The starting design is a 71-residue minibinder with two helices and a short strand, set against its target, an SRPBCC family protein from Skermania.

Starting design: WEERLERFLEAFEEAFREFLRMRKVVDGDTDSRMTVKGEDGETKEYTPSDPDDIRGVKIYLLTTLLREYLQ

Target: MVEIHVVEVTDAPVEIAFDYVANYENFPKFMYGMSALKPTTPDNTRGLGATFEGGMQLGPVHLKSTVETIEYEENKVLAVDSIKGFDVDMKFKFTPVDEHHAEVDAYVTYRLPGGIAGKALGKTIEPFVKIAVKYSTHELKKQIAEQYEQRKAG

This is the structural model for those sequences.
Amino acid sequence: MVEIHVVEVTDAPVEIAFDYVANYENFPKFMYGMSALKPTTPDNTRGLGATFEGGMQLGPVHLKSTVETIEYEENKVLAVDSIKGFDVDMKFKFTPVDEHHAEVDAYVTYRLPGGIAGKALGKTIEPFVKIAVKYSTHELKKQIAEQYEQRKAG
Amino acid sequence: WEERLERFLEAFEEAFREFLRMRKVVDGDTDSRMTVKGEDGETKEYTPSDPDDIRGVKIYLLTTLLREYLQ
């Protein structure tokens, strides 16, 4: 099991940062290699129990998962766990810093299947996953700031 | 044979170019901090310019693409 934790301060209020991450349509905009998420619970795409199918291309490796929102508290926390496919969990925690800034703590945990092939992939994929996560959170900060600027202009 | 080798080289070049693009972006980002708790339970702060990570990405791309090439 590998756990990655990124901390950054976004240039937007907590409600803007949370709203951006809570909208499933925004994930391909910042998550490296991610294809569009497909809701598998179409009547609930935002909140506890909201479930999505998605894919991620990490160089030559394509990973597919179905994830379910297991923790949801407006402006504070959003967490998803995999229920099918690649075993990945993601959690975002939000803390107000001031009127125009919010801290985001992003947690990504993944596990590879046992056996020789799974252990070999796990040993080699980690350096690529690490930079992809760091890059994705850099893009997340950028996208959140852009959304805040757009809302201020409009 | 030659066609499979060409596809391998193109796939490697593309994937490695993407890695370098991401590395350039993250090398300029001093505003975020990332830590990784690996399989051994040891937590380390991430450094994007770490030579061990660059070597690891090359190994990752070579091993995964060679598996696809040999299939």
């Amino acid at each position: 099991m590998v756990e990655i934790h990124v901390v950054e301060v976004t240039d937007a209020p907590v409600e803007i940062a949370f709203d951006y991450v809570a909208n499933y349509e925004n994930f391909p905009k910042f998550m490296y290699g991610m294809s569009a998420l497909k809701p598998t619970t179409p009547d609930n795409t935002r909140g506890l129990g909201a479930t999505f199918e998605g894919g991620m291309q990490l160089g030559p490796v394509h990973l597919k998962s179905t994830v379910e929102t297991i923790e949801y508290e407006e402006n504070k926390v959003l967490a998803v766990d995999s229920i099918k496919g690649f075993d990945v969990d993601m959690k975002f925690k939000f803390t107000p810093v001031d009127e125009h800034h919010a801290e985001v703590d992003a947690y990504v945990t993944y596990r590879l299947p046992g056996g020789i092939a799974g252990k070999a992939l796990g040993k080699t994929i980690e350096p690529f996953v690490k930079i992809a996560v760091k890059y994705s959170t850099h893009e997340l900060k950028k996208q959140i700031a852009e959304q805040y600027e757009q809302r201020k202009a409009g | 044979w030659e066609e499979r080798l060409e596809r391998f080289l193109e796939a490697f070049e593309e994937a490695f170019r993407e890695f370098l693009r991401m590395r350039k972006v993250v090398d300029g980002d001093t505003d975020s901090r990332m830590t990784v708790k690996g399989e051994d339970g040891e937590t380390k702060e991430y450094t994007p310019s770490d030579p061990d990570d660059i070597r690891g990405v090359k190994i990752y791309l070579l091993t995964t693409l060679l598996r696809e090439y040999l299939q």

The binder's strand pairs with target residues E3 to V7. Its first helix lies along target I131, Y135 and H138, while its second covers target P60, V61 and the stretch from T124 to F128. The structures and outcomes described here are all computed, and none has been measured. Each step makes one or more replacements in the parent, the best design up to that point.

Step 1, V25N, ranks higher than the starting design. In the first helix, V25 rests against target Y135 and H138. Asparagine stays against Y135, and its backbone forms a hydrogen bond to H138. Binder V26 also shifts from target I131 toward H138, so the gain may reflect a small resettling of the helix. V25N is carried forward.

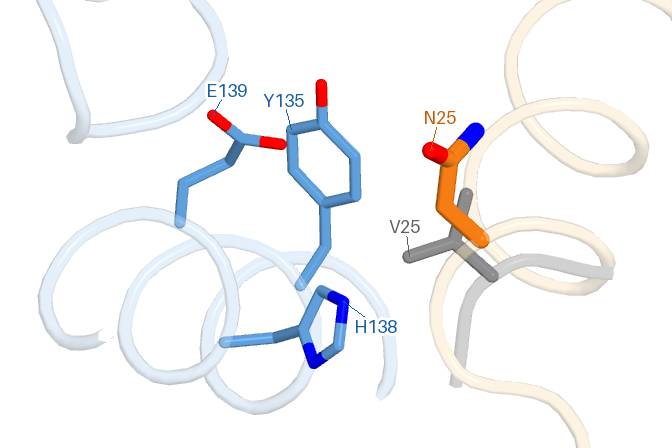
V25N beside target Y135, H138 and E139, with the old side chain in gray, the new one in orange and target residues in blue. Throughout, dashed lines are the polar contacts of just the one model drawn; the text counts only contacts that most of the models share.

Step 2 combines E18D and V26A and ranks far lower, with no reliable placement of the binder. In the parent, E18 hydrogen-bonds to target Y32, and V26 sits against target K134, Y135 and H138. Both replacements shorten a first-helix side chain, which could leave it out of reach of its partners.

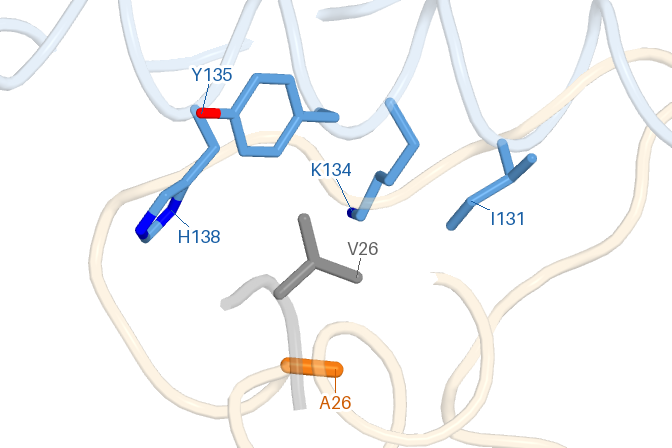
V26A overlaid on the parent's pose, near target I131, K134, Y135 and H138.

Step 3 brings in D31W, M34E and G56M, a set computed to be strongly unfavorable. The binding mode becomes uncertain. Loop residue D31 gives up the charge that pairs with target K141, and strand residue M34 turns acidic beside the nonpolar target I4, V6 and V133. G56, which grazes target T124 and P127, gains bulk. Any of these could be responsible.

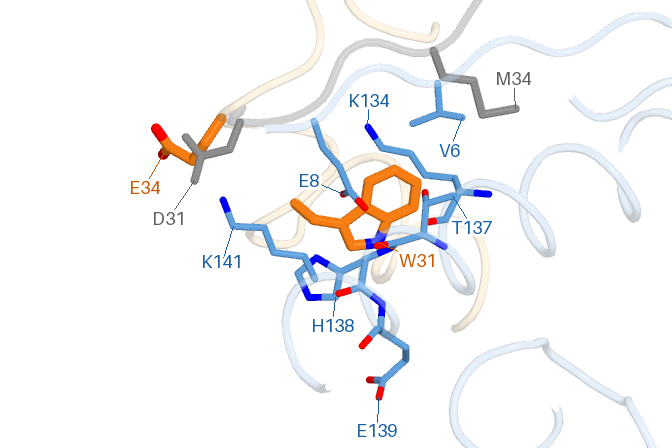
M34E and D31W superimposed on the parent's pose, with target V6, E8, K134 and K141.

In step 4, A15N with Y46F ranks much worse and yields no dependable pose. A15 in the first helix only brushes target F128, while Y46 in the loop lies against target K130, I131 and K134. Those contacts do not explain so large a drop, and the parent is kept.

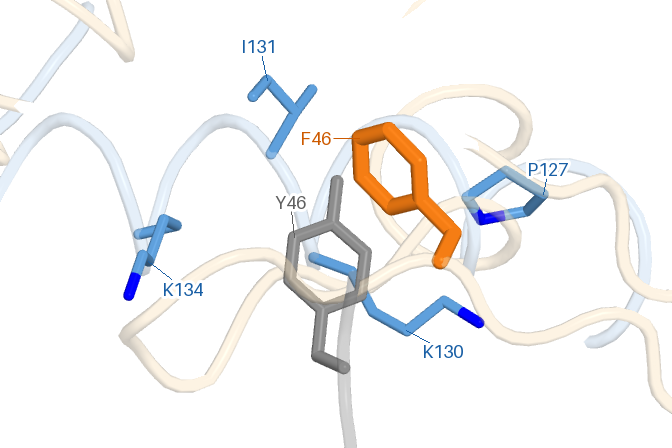
Y46F placed on the parent's pose, near target P127, K130, I131 and K134.

Step 5, Y60F alone, is predicted to impair binding. This second-helix ring nestles among target P60, V61, T124, I125 and F128. Phenylalanine retains those contacts but lacks the hydroxyl that bonds to the backbone of target L58, the likely cost in this parent.

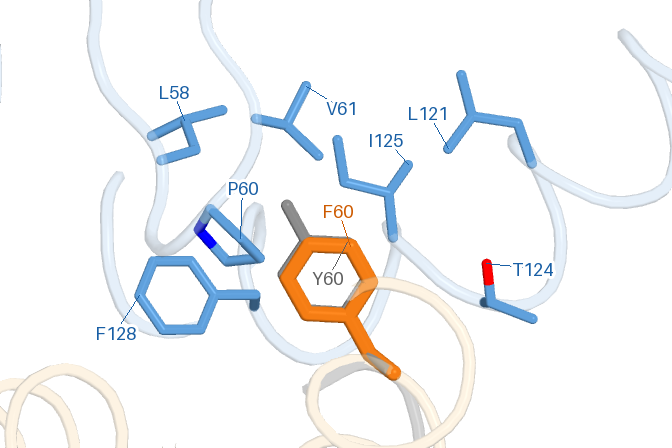
Y60F among target L58, P60, V61, T124, I125 and F128.

Step 6 tries V26A by itself, and it ranks far lower, again without a trustworthy pose. Alanine offers much less surface to target K134, Y135 and H138, which this parent appears to depend on. V26A alone is therefore enough to account for the drop in step 2.

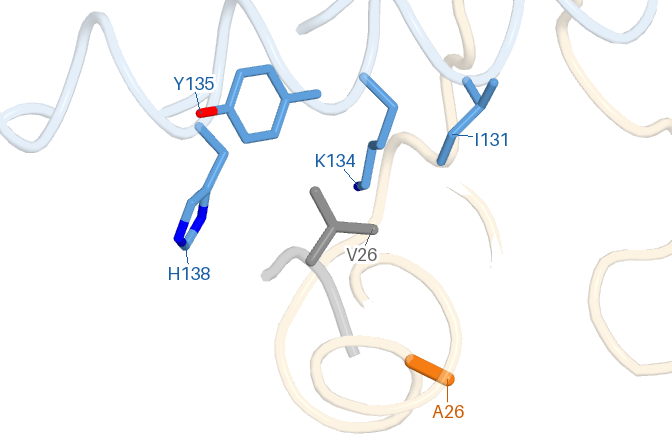
V26A shown on the parent's pose, facing target I131, K134, Y135 and H138.

Step 7 joins A15N, N25V and Y60F, and the combination is computed to be favorable. N15 reaches target G59, which alanine does not. The restored V25 lies against target Y135 and H138, while binder V26 regains target I131 and binder F19 picks up target F128. F60 keeps its ring contacts without the bond to target L58.

Since Y60F alone ranks lower and this step also undoes V25N, the replacements seem to depend on one another, and none can be credited singly. The new parent differs from the start by A15N and Y60F.

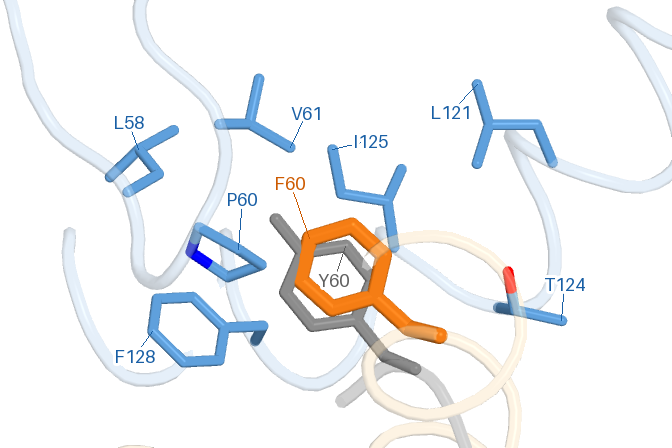
Y60F with target L58, P60, V61, L121, T124, I125 and F128.

Step 8, R23K with Y46F, is predicted to improve binding. In the first helix, lysine has only a glancing contact with target I131, where arginine sits more closely. F46 stays on target I131 and K134 but leaves K130. Nearby, binder D29 gains a salt bridge and binder S32 a backbone hydrogen bond, both to target K134, so a better-seated loop may be the reason. Both replacements are carried forward. The design now holds A15N and Y46F, the pair from step 4, showing how much the surrounding sequence matters.

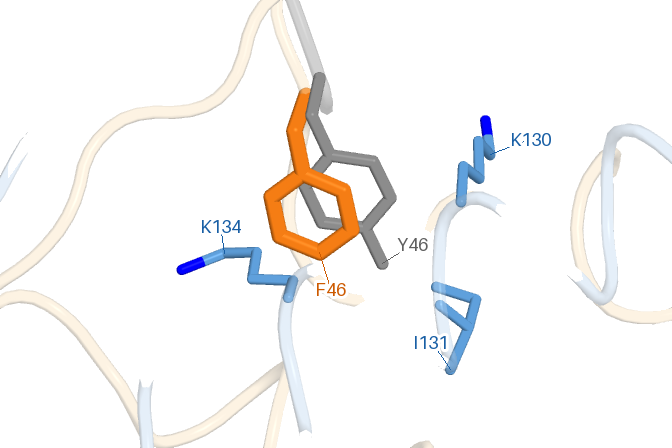
Y46F next to target K130, I131 and K134.

Step 9, M22I, ranks about level with the parent. Methionine extends from the first helix to target Y32, F128, A132 and Y135. The shorter, branched isoleucine keeps Y32 and Y135 and trades the others for target I131. This nonpolar patch seems to accept either shape, and M22 stays.

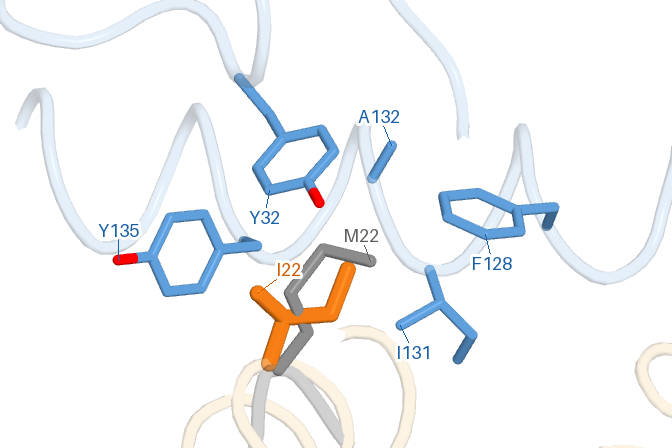
M22I amid target Y32, F128, I131, A132 and Y135.

Step 10 makes K37R, D53F and V57W, which together rank far worse. R37 preserves the strand pairing with target E3 and adds a salt bridge to it. In the second helix, F53 exchanges a salt bridge with target K130 for contact with target P127 and I131, and W57 keeps target F128 but loses P127. Binder E18 also loses its hydrogen bond to target Y32. The lost charge pair and the bulky rings are plausible causes.

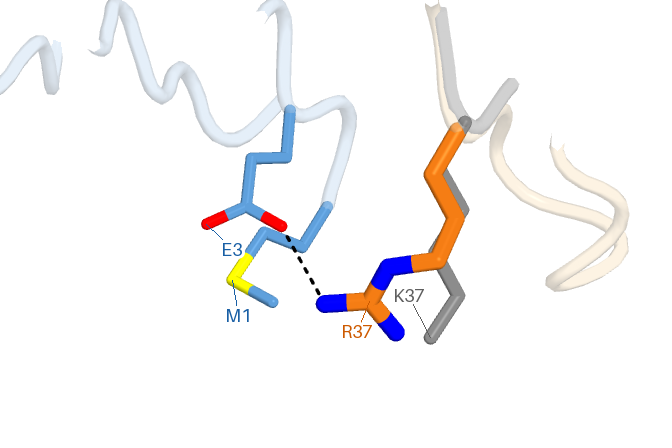
K37R alongside target M1 and E3.

In step 11, E39W plus V57H is computed to be highly unfavorable. E39, just past the strand, hydrogen-bonds to the backbone of target M1. Tryptophan forfeits that bond, although it still touches target M1 and V2 and extends to G118 and K119. H57, like W57, retains target F128 and loses P127. That recurrence suggests a compact valine fits best, though position 57 is never changed alone.

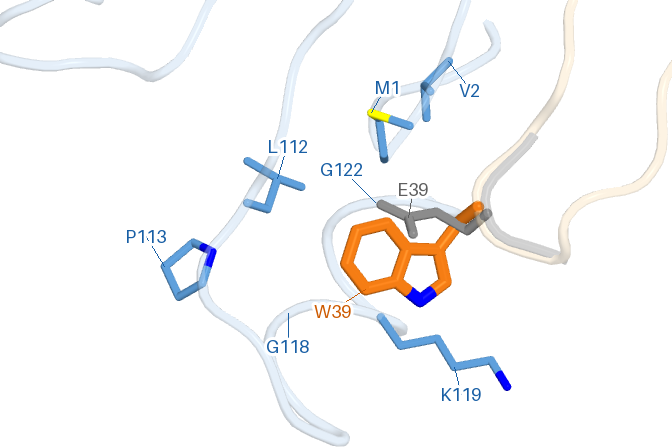
E39W near target M1, V2, G118 and K119.

Step 12 pairs K23I with T64S and ranks much lower, leaving the binder's position unresolved. K23 has little contact with target I131, and T64 in the second helix leans on target P60. Serine removes a methyl group there, while isoleucine removes an exposed charge from the first helix. These modest contacts leave the size of the loss unexplained.

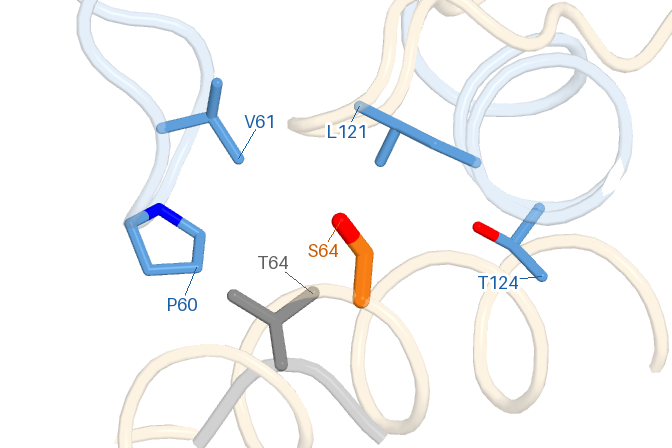
T64S overlaid on the parent's pose, by target P60, V61, L121 and T124.

Step 13, D29Y, is predicted to impair binding. In the loop, D29 makes a salt bridge and a backbone hydrogen bond to target K134 and a hydrogen bond to target H138, though it sits near the like-charged target E8. Tyrosine bonds to E8 and still touches H138, but loses the polar links to K134 and H138. Those apparently outweigh relief of the repulsion.

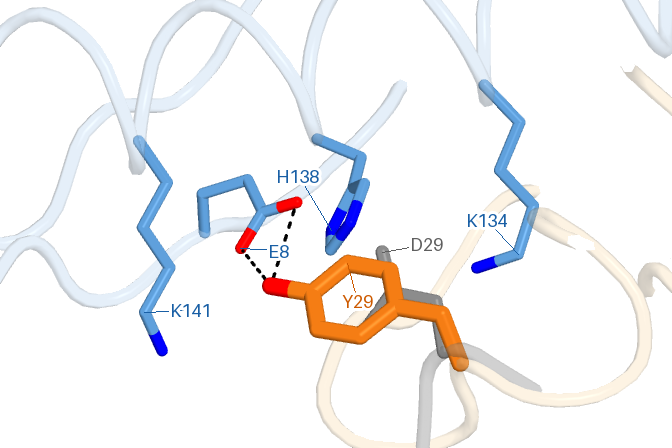
D29Y among target E8, K134, H138 and K141.

Step 14 introduces M34L, F60P and E68G and ranks far worse, with no credible pose. Leucine alters the side chain wedged among target I4, V6, K130 and K134, and E68 is only marginally in contact with target P60. F60P is the likeliest cause on chemical grounds, since it removes a well-packed ring and puts proline inside a helix, but it is not isolated.

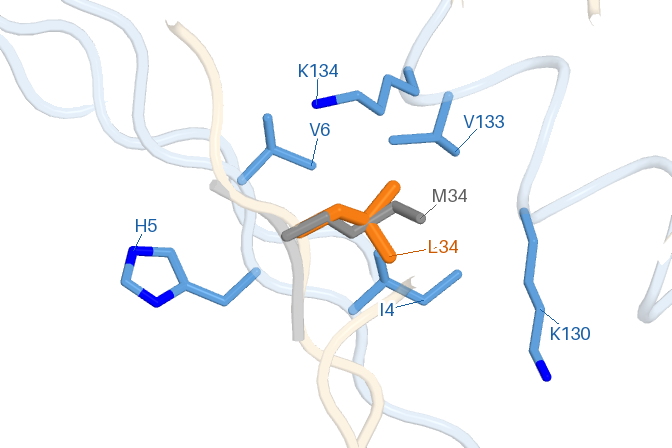
M34L beside target I4, H5, V6, K130, V133 and K134.

Step 15, with V26A, T35I and F60Y, is computed to be roughly neutral. A26 still touches target I131 and K134 but loses Y135. I35 keeps the backbone pairing with target H5. Y60 restores the hydrogen bond to target L58 and also reaches target L121. The V26A loss seen in step 6 does not recur, perhaps because valine is back at binder position 25 or because other replacements compensate. The parent is retained.

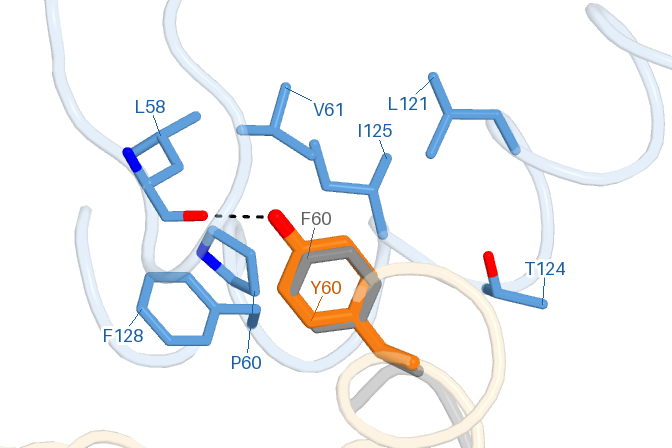
F60Y surrounded by target L58, P60, V61, L121, T124, I125 and F128.

Step 16 applies D31Q, R33K and I59M, and the ranking is essentially unchanged. Q31 loses the salt bridge to target K141, K33 maintains the backbone pairing with target V7, and M59 skims target T124 as isoleucine does. The K141 charge pair thus looks dispensable here. None of these replacements is kept.

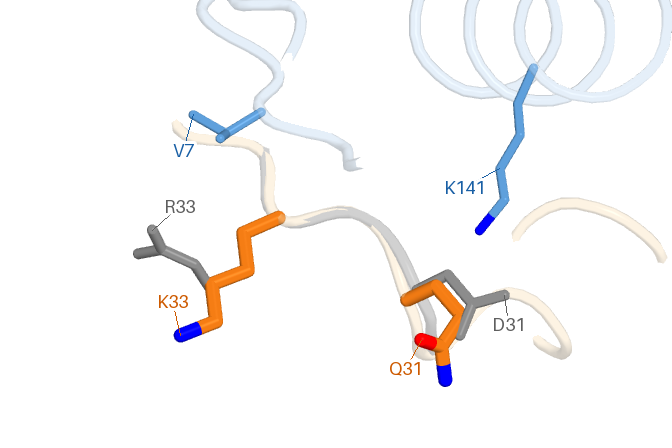
R33K and D31Q with target V7 and K141.

In step 17, S32V with T35S ranks far lower. S35 still pairs with target H5. V32 keeps a backbone hydrogen bond to target K134 but loses serine's side-chain bond to it and the contact with target E8. Binder D29 also loses its bonds to K134, and binder E18 its bond to target Y32. Disruption of the polar network around K134 is a likely explanation.

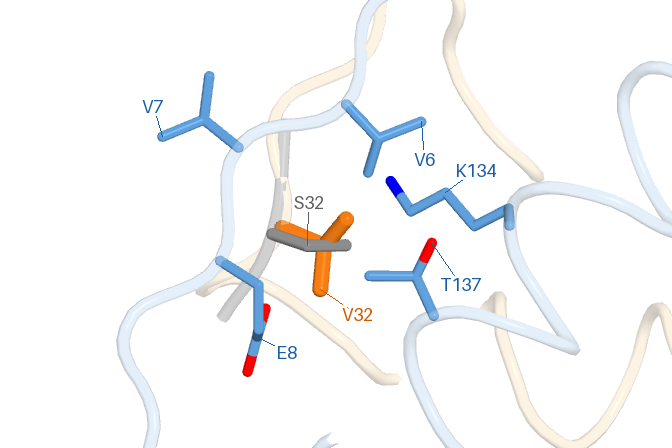
S32V near target V6, V7, E8, K134 and T137.

Step 18, S32Y with K37M, is predicted to impair binding severely, and no convincing pose emerges. Tyrosine may be too large for the spot that serine occupies between target E8 and K134. Methionine also removes the strand's positive charge beside target E3, so the cause cannot be pinned on either one.

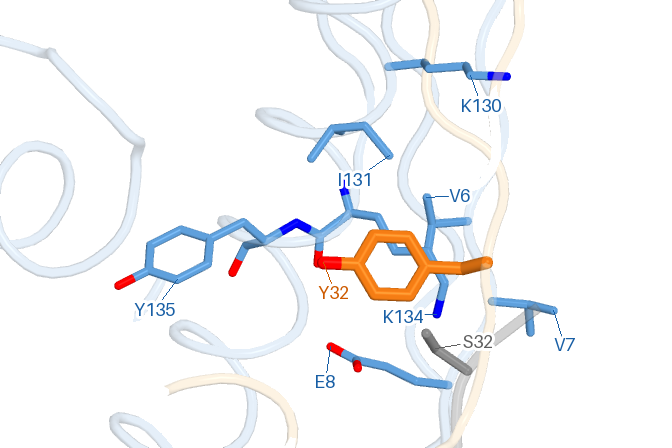
S32Y superimposed on the parent's pose, with target V6, E8, K130 and K134.

Step 19 combines G56A and E68K and ranks much worse, with the binder's placement in doubt. Both lie in the second helix, G56 just reaching target T124 and P127, and E68 just reaching target P60. An added methyl might crowd the close approach at position 56, or the charge reversal might matter, but such light contacts give no firm explanation.

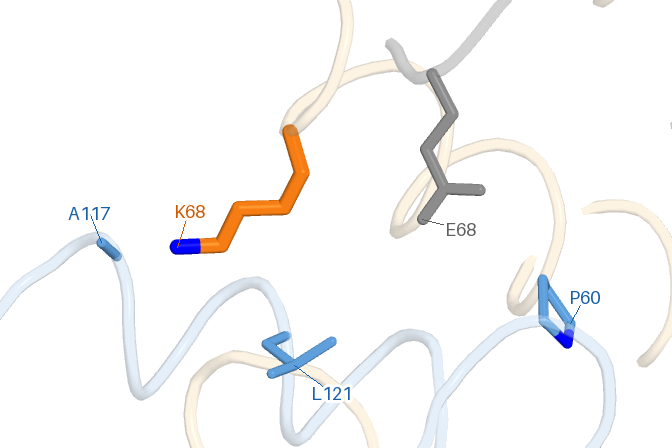
E68K placed on the parent's pose, near target P60, A117 and L121.

The best design overall comes from step 8 and carries A15N, R23K, Y46F and Y60F. It ranks far higher than the start, and its interface is predicted with confidence.

Final design: WEERLERFLEAFEENFREFLRMKKVVDGDTDSRMTVKGEDGETKEFTPSDPDDIRGVKIFLLTTLLREYLQ

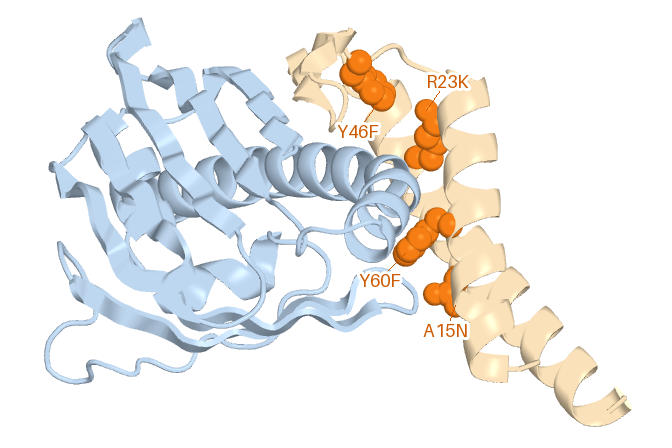
The final complex, with the target in pale blue, the binder in pale orange and the side chains that differ from the start as orange spheres.

The predictions favor a binder that pairs its strand with target E3, H5 and V7 and covers the adjoining target helix with nonpolar side chains. Binder positions 33 and 35 pair through the backbone and allow some variation, while M34 and V36 lie against target I4. Around target F128, I131 and Y135, the favored set is F19, methionine or isoleucine at 22, V25, V26 and F46. Valine is the safer choice at 26, since alanine is tolerated in only one setting. Against target P60, V61 and I125, position 60 suits an aromatic ring, with the choice of phenylalanine or tyrosine depending on the rest of the design.

The predictions also favor small polar residues, D29 and S32, around target K134, along with an acidic D53 facing target K130. The changes to avoid are larger side chains at 29, 32, 56 and 57, a charge at 34 and proline in the second helix. Apart from D29Y, these warnings come from combined replacements and are tentative, and even a replacement tested alone can fare differently in another parent.